The binder covers a mixed surface on its target, a DUF3081 domain-containing protein from Gammaproteobacteria. On one side runs a helix bearing leucine, methionine, tyrosine and glutamate side chains. Beside it, strands and a loop contribute to a largely hydrophobic patch with several aromatic rings. The 84-residue minibinder lays its third and fourth helices across this surface.

Target sequence: MKNDIEQMKILHVYESIMEHGTPTEFGKIYEGIEAYSDYDGYSVYLRGNGVELSIGFHNTYNLDYQQEHQKEAFLKKIDAILAKE

Starting binder: SMPRKYIKEMVEFIRELLEKYGGEGLEELLRMAEEILAAYERGESKEVVKEKLRELFKEFVKVAPEYGNKMLVIILAIVPYLDN

Folding the sequences together gives this model.
């Protein structure tokens, strides 16, 4: 998939979480995914299941995870949130 | 065409805020946003356009912090099209 298509999907999920979620220390959580931003770094973040995804000027797309099954679970939740849109 | 469309949407978002709230801060933000569109249309480098977007965001957060997340999303939607 092209980077620009993947990034737009993630930005939609970020907006959905910020619209529907409940507050956390850093942002909001919705359907098991926390969303927050870093204005100084011009970045947005999604995290859950031991996984963190970031989008920003410096790293157009970065996915940090320990185990493959954690990544798979995280991406399933991302897809589920997109499906509710 | 795609970067132009999304940059125009950024300009329109700021124009809508200016119509709703007014103020010299939003007027300056609109001028900055229009300069970004103009720089893009003049064929300025992607690095110049990206730097202008960063400066606009810094000023935007000072003027309209409650819309900071929305502006950040808009700007991050523009960046990948500049790199293409």
């Amino acid at each position: 998939m092209k980077n620009d298509i993947e990034q737009m999907k993630i930005l939609h999920v970020y907006e959905s979480i910020m619209e529907h979620g409940t507050p956390t220390e850093f942002g909001k959580i919705y359907e098991g995914i926390e969303a927050y931003s870093d204005y100084d770094g011009y970045s947005v973040y999604l995290r859950g299941n031991g996984v963190e995804l970031s989008i920003g000027f410096h790293n157009t797309y970065n996915l940090d995870y320990q185990q493959e099954h954690q990544k798979e679970a995280f991406l399933k939740k991302i897809d589920a949130i997109l499906a509710k849109e | 065409s795609m970067p132009r469309k999304y940059i125009k949407e950024m300009v329109e978002f700021i124009r809508e805020l200016l119509e709703k709230y007014g103020g010299e801060g939003l007027e300056e933000l609109l001028r900055m946003a229009e300069e970004i569109l103009a720089a893009y249309e003049r064929g300025e480098s992607k690095e110049v356009v990206k730097e202008k977007l960063r400066e606009l965001f810094k000023e935007f957060v000072k003027v309209a912090p409650e819309y900071g997340n929305k502006m950040l999303v808009i700007i991050l939607a523009i960046v990948p099209y500049l790199d293409n």

None of these binders has been made or tested, so all structures and outcomes are computed predictions. Substitutions are always in the binder, and each variant is compared with the template, meaning the best design so far.

Would the binder bind better or worse after Val61Ser? The valine, on helix 3, rests against the target's Tyr39.

Result: Worse, according to the prediction. Serine only grazes Tyr39, and the binder's Lys58 loses contact with target Tyr42. A small polar group probably covers the ring less well than valine's methyl groups.

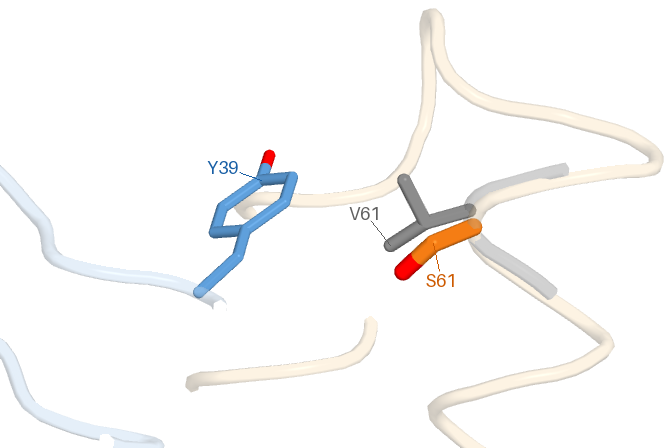
Val61Ser beside target Tyr39, with the old side chain in gray, the new one in orange and the target in blue. These views use one predicted model apiece and draw its polar contacts as dashes; the description keeps to bonds found in a majority of the models.

What's the likely effect of Arg54Lys with Ala77Met? Arg54, on helix 3, lies against the target's Tyr42 and Phe57, while Ala77, on helix 4, touches its Met8.

Result: Likely a gain in binding, and both substitutions enter the template. Lysine keeps arginine's partners and methionine reaches target Leu11, although a few contacts elsewhere disappear. Either side chain could fit better; this variant cannot separate them.

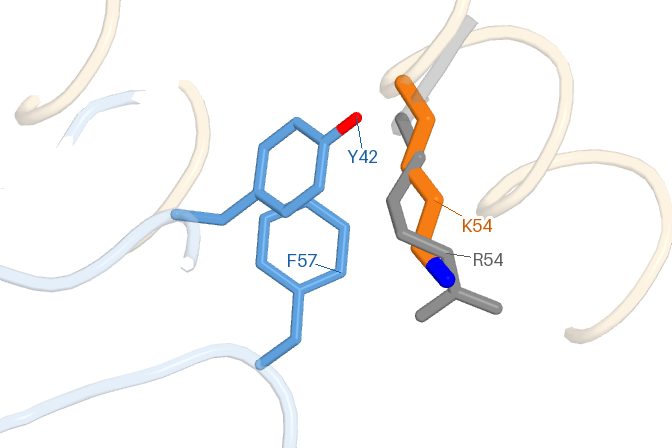
Arg54Lys with target Tyr42 and Phe57.

Does Asn69Phe damage the interface? This helix 4 asparagine hydrogen-bonds to the target's Tyr14, Ser37 and Tyr39.

Result: No, predicted binding holds about level, and the template stays as it is. Phenylalanine keeps a backbone hydrogen bond to Tyr39 and meets target Tyr14 and Met18, while the binder's Lys70 gains salt bridges to target Glu15 and Glu19. These gains may simply offset the lost hydrogen bonds.

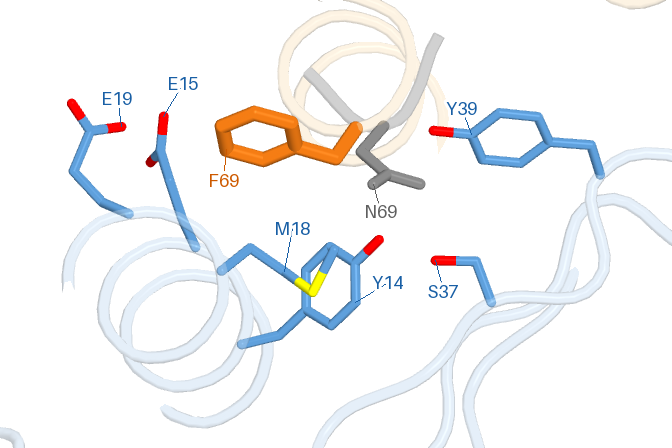
Asn69Phe among target Tyr14, Glu15, Met18, Glu19, Ser37 and Tyr39.

Does binding rise after Lys54Arg and Phe57Leu? Lys54 touches the target's Tyr42 and Phe57. The binder's own Phe57, on helix 3, lies against target Tyr39 and Tyr42.

Result: No, it is predicted to fall sharply. Arginine keeps the same partners, but leucine reaches only Tyr42, and the binder's Asn69 also stops packing against Tyr39. Poorer coverage of that ring is a plausible cause, though either substitution could contribute.

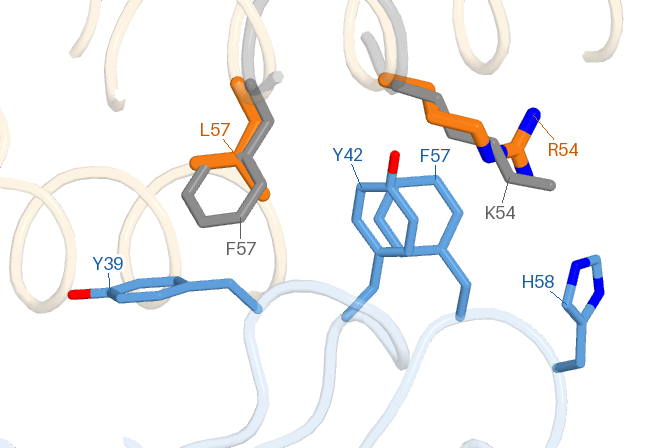
Lys54Arg and Phe57Leu with target Tyr39, Tyr42, Phe57 and His58.

Does Leu76Trp leave binding better or worse than the template's? Leu76, on helix 4, nestles among the target's Leu11, Val44, Gly56 and Phe57, and its backbone hydrogen-bonds to target Gln7.

Result: Far worse, as modelled. No reliable bound arrangement emerges, so there are no new contacts to interpret. Tryptophan's double ring may be too large for the space leucine occupies.

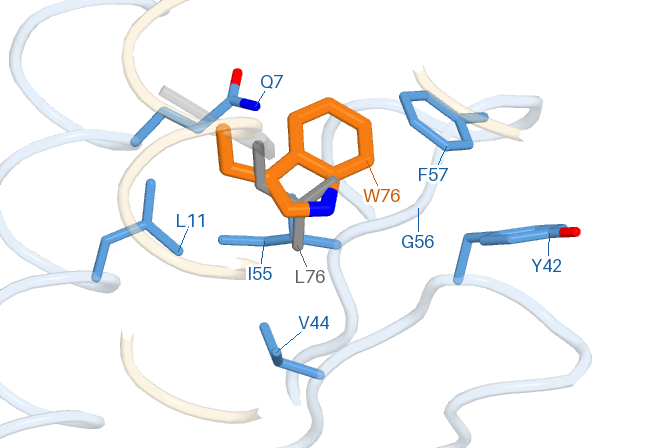
Leu76Trp with target residues including Gln7, Leu11, Val44 and Phe57.

Is the variant with Tyr6Phe and Leu72Phe predicted to strengthen or weaken binding? Tyr6, on helix 1, touches target Met8. Leu72, on helix 4, meets target Tyr39, Tyr42 and Val44.

Result: Predicted to weaken it greatly. Phe6 still touches Met8, and Phe72 adds target Ser37 and Ser43 to leucine's partners, but the binder's Asn69 loses its packing against Tyr39. The extra contacts may reflect crowding, although neither substitution is isolated.

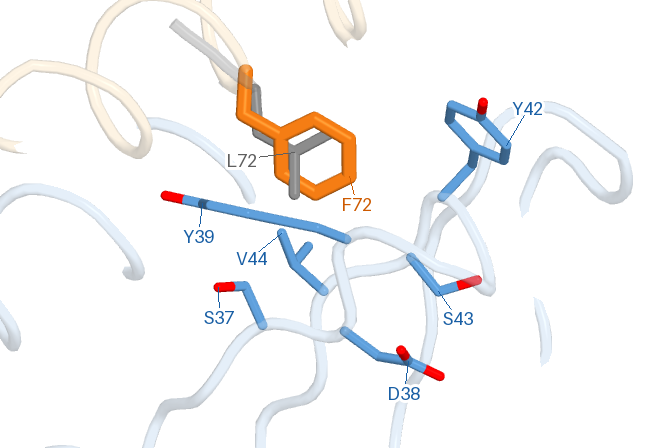
Leu72Phe with target Ser37, Asp38, Tyr39, Tyr42, Ser43 and Val44.

Does Met77Ala, which restores the starting residue, harm the interface? The methionine leans on target Leu11.

Result: No, binding is expected to hold, and the template keeps Met77. Alanine touches target Met8, while the binder's Val73 picks up Leu11. Since this variant differs from the start only by Arg54Lys, the earlier gain probably owes more to the lysine.

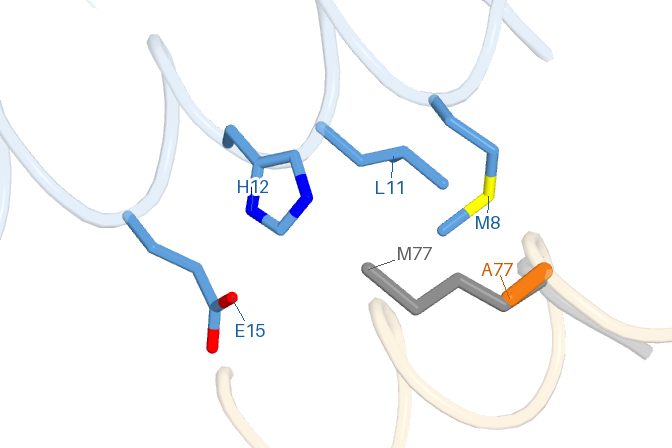
Met77Ala facing target Met8, Leu11, His12 and Glu15.

What's the likely effect of Phe57Leu alone? The binder's ring spans target Tyr39 and Tyr42.

Result: A predicted loss in binding. Leucine again holds Tyr42 and misses Tyr39, suggesting that it takes a broad ring to cover both. The loss is milder than when Lys54Arg accompanies it, another hint that lysine suits position 54.

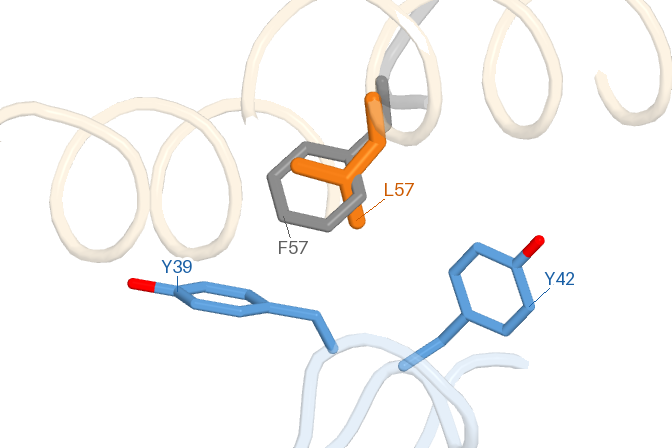
Phe57Leu beside target Tyr39 and Tyr42.

Does Leu76Asn damage the interface? It replaces the leucine seated among target Leu11, Val44, Gly56 and Phe57.

Result: Yes, predicted binding suffers. Asparagine touches target Leu11 and Ile55 and hydrogen-bonds to the backbone of target Tyr42, but gives up leucine's other partners. That bond probably cannot repay the cost of putting an amide in oily surroundings.

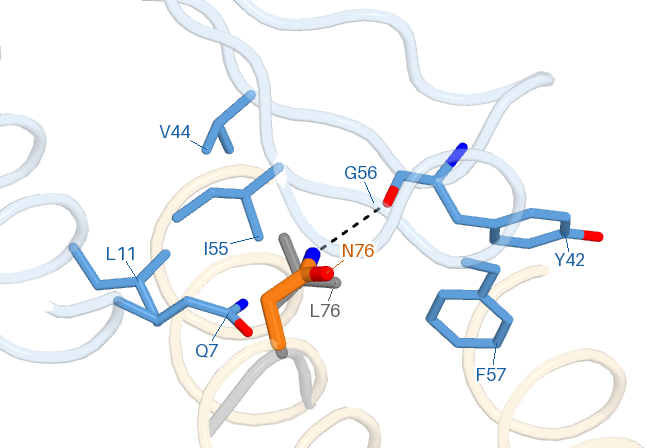
Leu76Asn with target residues including Leu11, Tyr42, Val44, Ile55 and Phe57.

Does binding rise after Gly68Leu? This helix 4 glycine only brushes target Tyr39.

Result: No, it falls in the prediction. Leucine does settle against Tyr39, but the binder's Val61 and Asn69 both lose their packing there. The new side chain seems to gain its contact at its neighbours' expense.

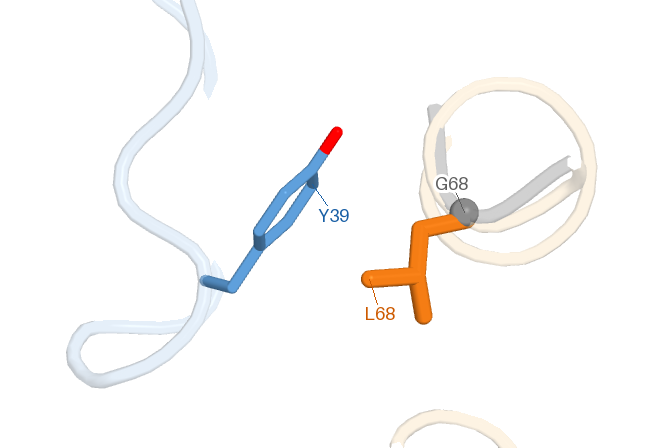
Gly68Leu next to target Tyr39.

Do Tyr6Arg and Leu76Glu leave binding better or worse? Tyr6 rests on target Met8, and Leu76 fills the space by target Leu11, Val44, Gly56 and Phe57.

Result: Much worse, by the prediction. Arginine retains Met8, while glutamate keeps only Leu11 and Gly56. Burying a charge is costly, so glutamate is the likelier culprit, but a share for arginine cannot be excluded.

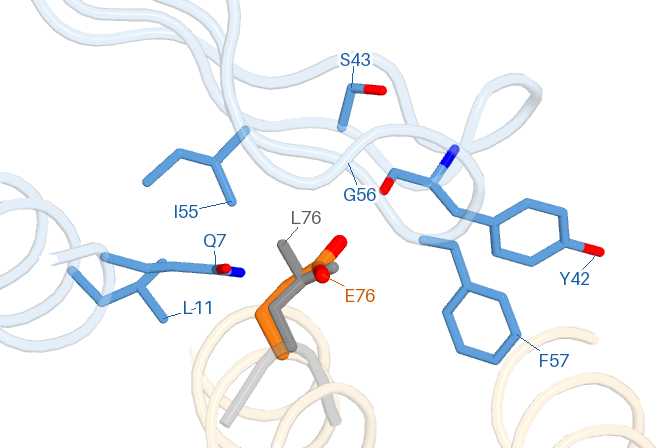
Leu76Glu with target residues including Gln7, Leu11, Gly56 and Phe57.

Is the variant with Lys54Arg and Val73Leu predicted to strengthen or weaken binding? Lys54 lies along target Tyr42 and Phe57, and Val73, on helix 4, meets target Tyr14 and Glu15.

Result: Predicted to weaken it substantially. Both replacements keep their partners, and only the packing of binder Asn69 against target Tyr39 is lost. The contacts do little to explain so large a drop.

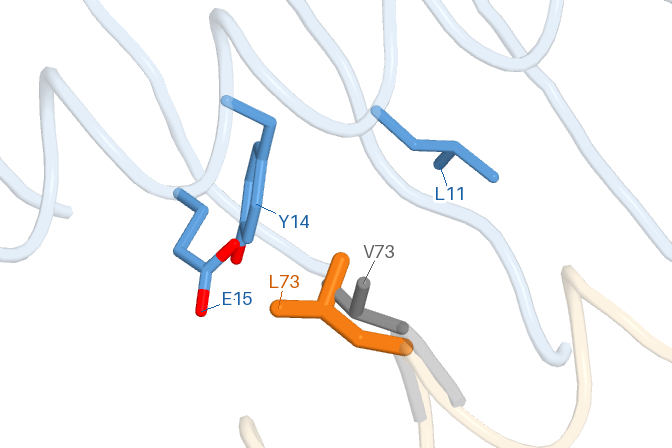
Val73Leu facing target Leu11, Tyr14 and Glu15.

Would the binder bind better or worse after Phe57Ile? Its phenylalanine bridges target Tyr39 and Tyr42.

Result: Far worse, the prediction says. Like leucine, isoleucine keeps only Tyr42, and binder Asn69 loses its packing against Tyr39. Isoleucine also branches close to the backbone, which suits helices less well and might explain the steeper loss.

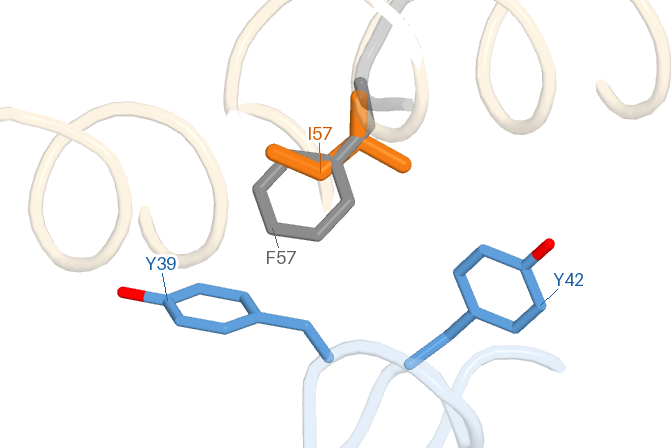
Phe57Ile beside target Tyr39 and Tyr42.

What's the likely effect of Ile75Tyr with Tyr81Trp, both on helix 4? Ile75 touches target Phe57. Tyr81 lies against target Asp4 and Met8 and hydrogen-bonds to the Asp4 backbone.

Result: A large predicted loss in binding. The binder docks differently, with Tyr75 against target Leu11 and hydrogen-bonded to Glu15, and Trp81 over at target Tyr39. The added bulk may not fit the original arrangement, but neither substitution can be singled out.

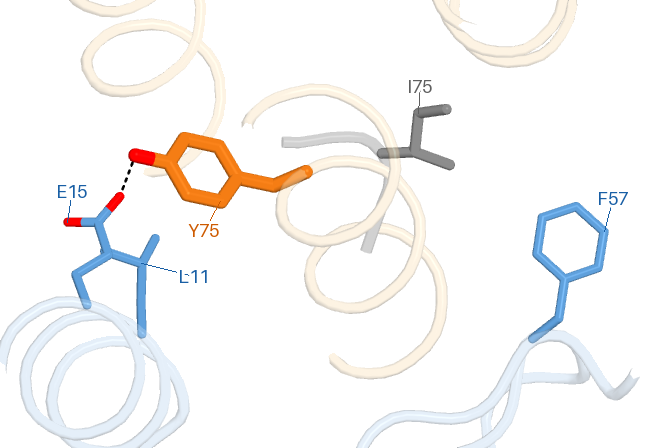
Ile75Tyr with target Leu11, Glu15 and Phe57.

Do Lys54Ile and Tyr81Gln damage the interface? Lys54 contacts target Tyr42 and Phe57, and Tyr81 contacts target Asp4 and Met8.

Result: Yes, binding is expected to suffer. The binder again shifts position, leaving Ile54 just within reach of target Met8, Leu11 and His12, and Gln81 against target Tyr39. Both repositioned variants lack Tyr81, so it may help set the orientation, though each carries another substitution.

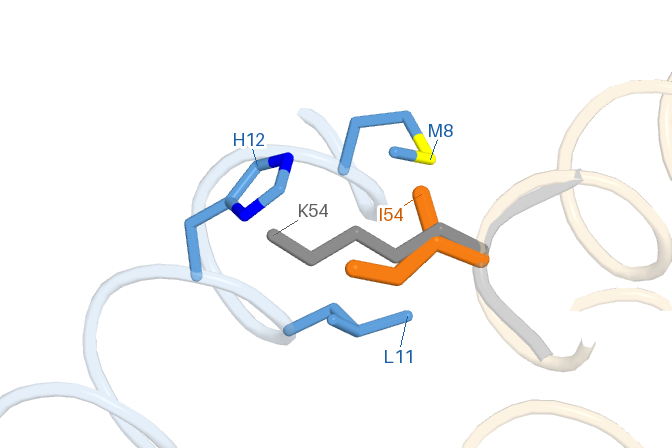
Lys54Ile near target Met8, Leu11 and His12, with the old binder laid onto the new pose.

Does binding rise after Pro80Tyr? The proline, late in helix 4, touches target Gln7 and Asn59, with a backbone hydrogen bond to the latter.

Result: Yes, it is predicted to rise, and Tyr80 joins the template. The ring lies against target Asp4, Gln7 and Met8, and the tyrosine hydrogen-bonds to the Asp4 backbone. The binder's Asp83 takes over contact with Asn59. Broader coverage probably helps, and removing proline may also steady the helix.

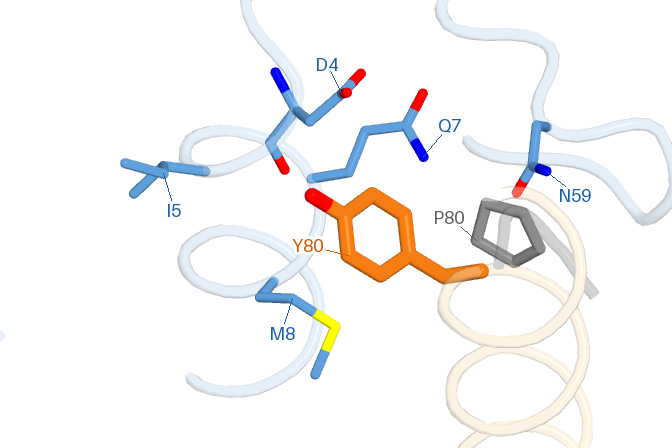
Pro80Tyr with target Asp4, Ile5, Gln7, Met8 and Asn59.

Does Gly68Ala leave binding better or worse than the new template's? The glycine still makes only glancing contact with target Tyr39.

Result: Neither; predicted binding looks about equal, so glycine stays. Alanine reaches Tyr39 without costing its neighbours their contacts as leucine does. There appears to be room for a methyl group, but little reward for it.

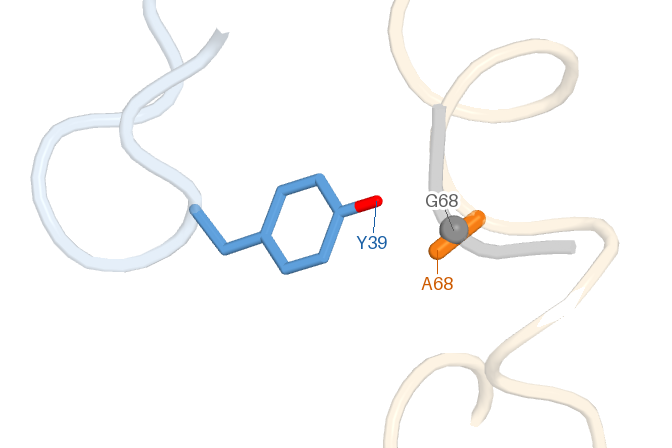
Gly68Ala next to target Tyr39.

Is Asn69Phe predicted to strengthen or weaken binding on this template? Here the asparagine hydrogen-bonds to target Tyr14, Ser37 and Tyr39 and also touches target Met18.

Result: Predicted to strengthen it, and Phe69 is kept. Its ring lies along the target's Tyr14, Glu15, Met18 and Glu19, its backbone bond to Tyr39 survives, and binder Lys70 gains salt bridges to both glutamates. Those bridges also form in the earlier, neutral Asn69Phe variant, so the ring's wider contact may be the difference. The contacts do not show how Tyr80 would bring that about.

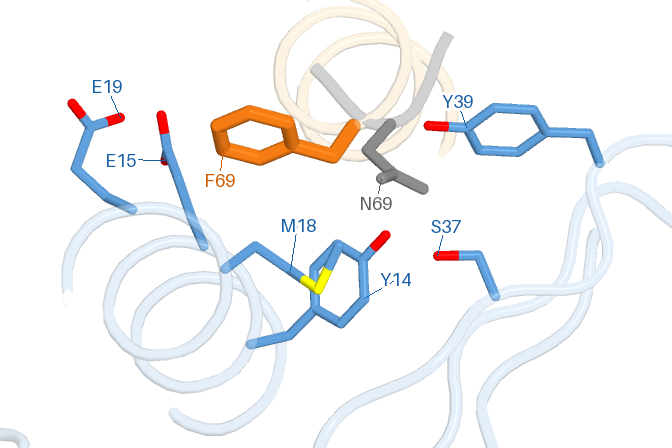
Asn69Phe among target Tyr14, Glu15, Met18, Glu19, Ser37 and Tyr39.

The best design overall carries Arg54Lys, Asn69Phe, Ala77Met and Pro80Tyr. It is predicted to bind far better than the starting binder, with a confidently modelled interface.

Final binder: SMPRKYIKEMVEFIRELLEKYGGEGLEELLRMAEEILAAYERGESKEVVKEKLKELFKEFVKVAPEYGFKMLVIILMIVYYLDN

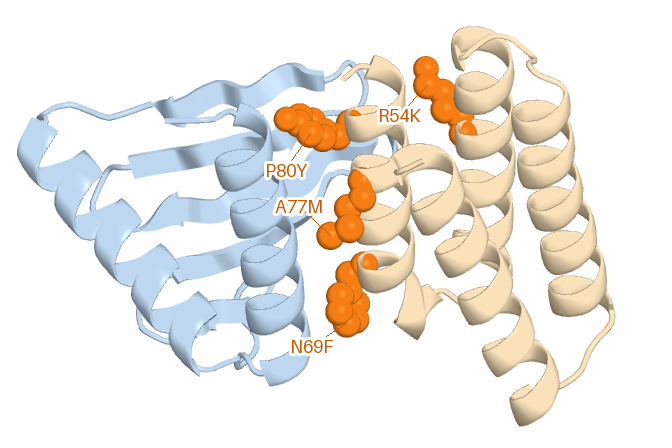
The final complex, with the target in pale blue, the binder in pale orange and side chains that differ from the start as orange spheres.

For this target, the predictions favor a closely fitted hydrophobic centre. Binder position 76 suits leucine, against target Leu11, Val44 and Phe57, and position 57 suits phenylalanine, spanning target Tyr39 and Tyr42. Valine is preferred to serine at 61, and lysine appears preferable to arginine at 54. The binder's Leu72, Val73, Ile75 and Tyr81 are worth keeping, though that evidence comes only from paired substitutions.

Toward the edges, the predictions favor aromatic rings facing the target's helix: tyrosine at 80 and, with that in place, phenylalanine at 69, beside a Lys70 that pairs with target Glu15 and Glu19. Position 77 accepts methionine or alanine, and 68 accepts glycine or alanine. The changes to avoid are bulky or polar side chains at 76, aliphatic replacements at 57, and added bulk that disturbs the existing packing around target Tyr39.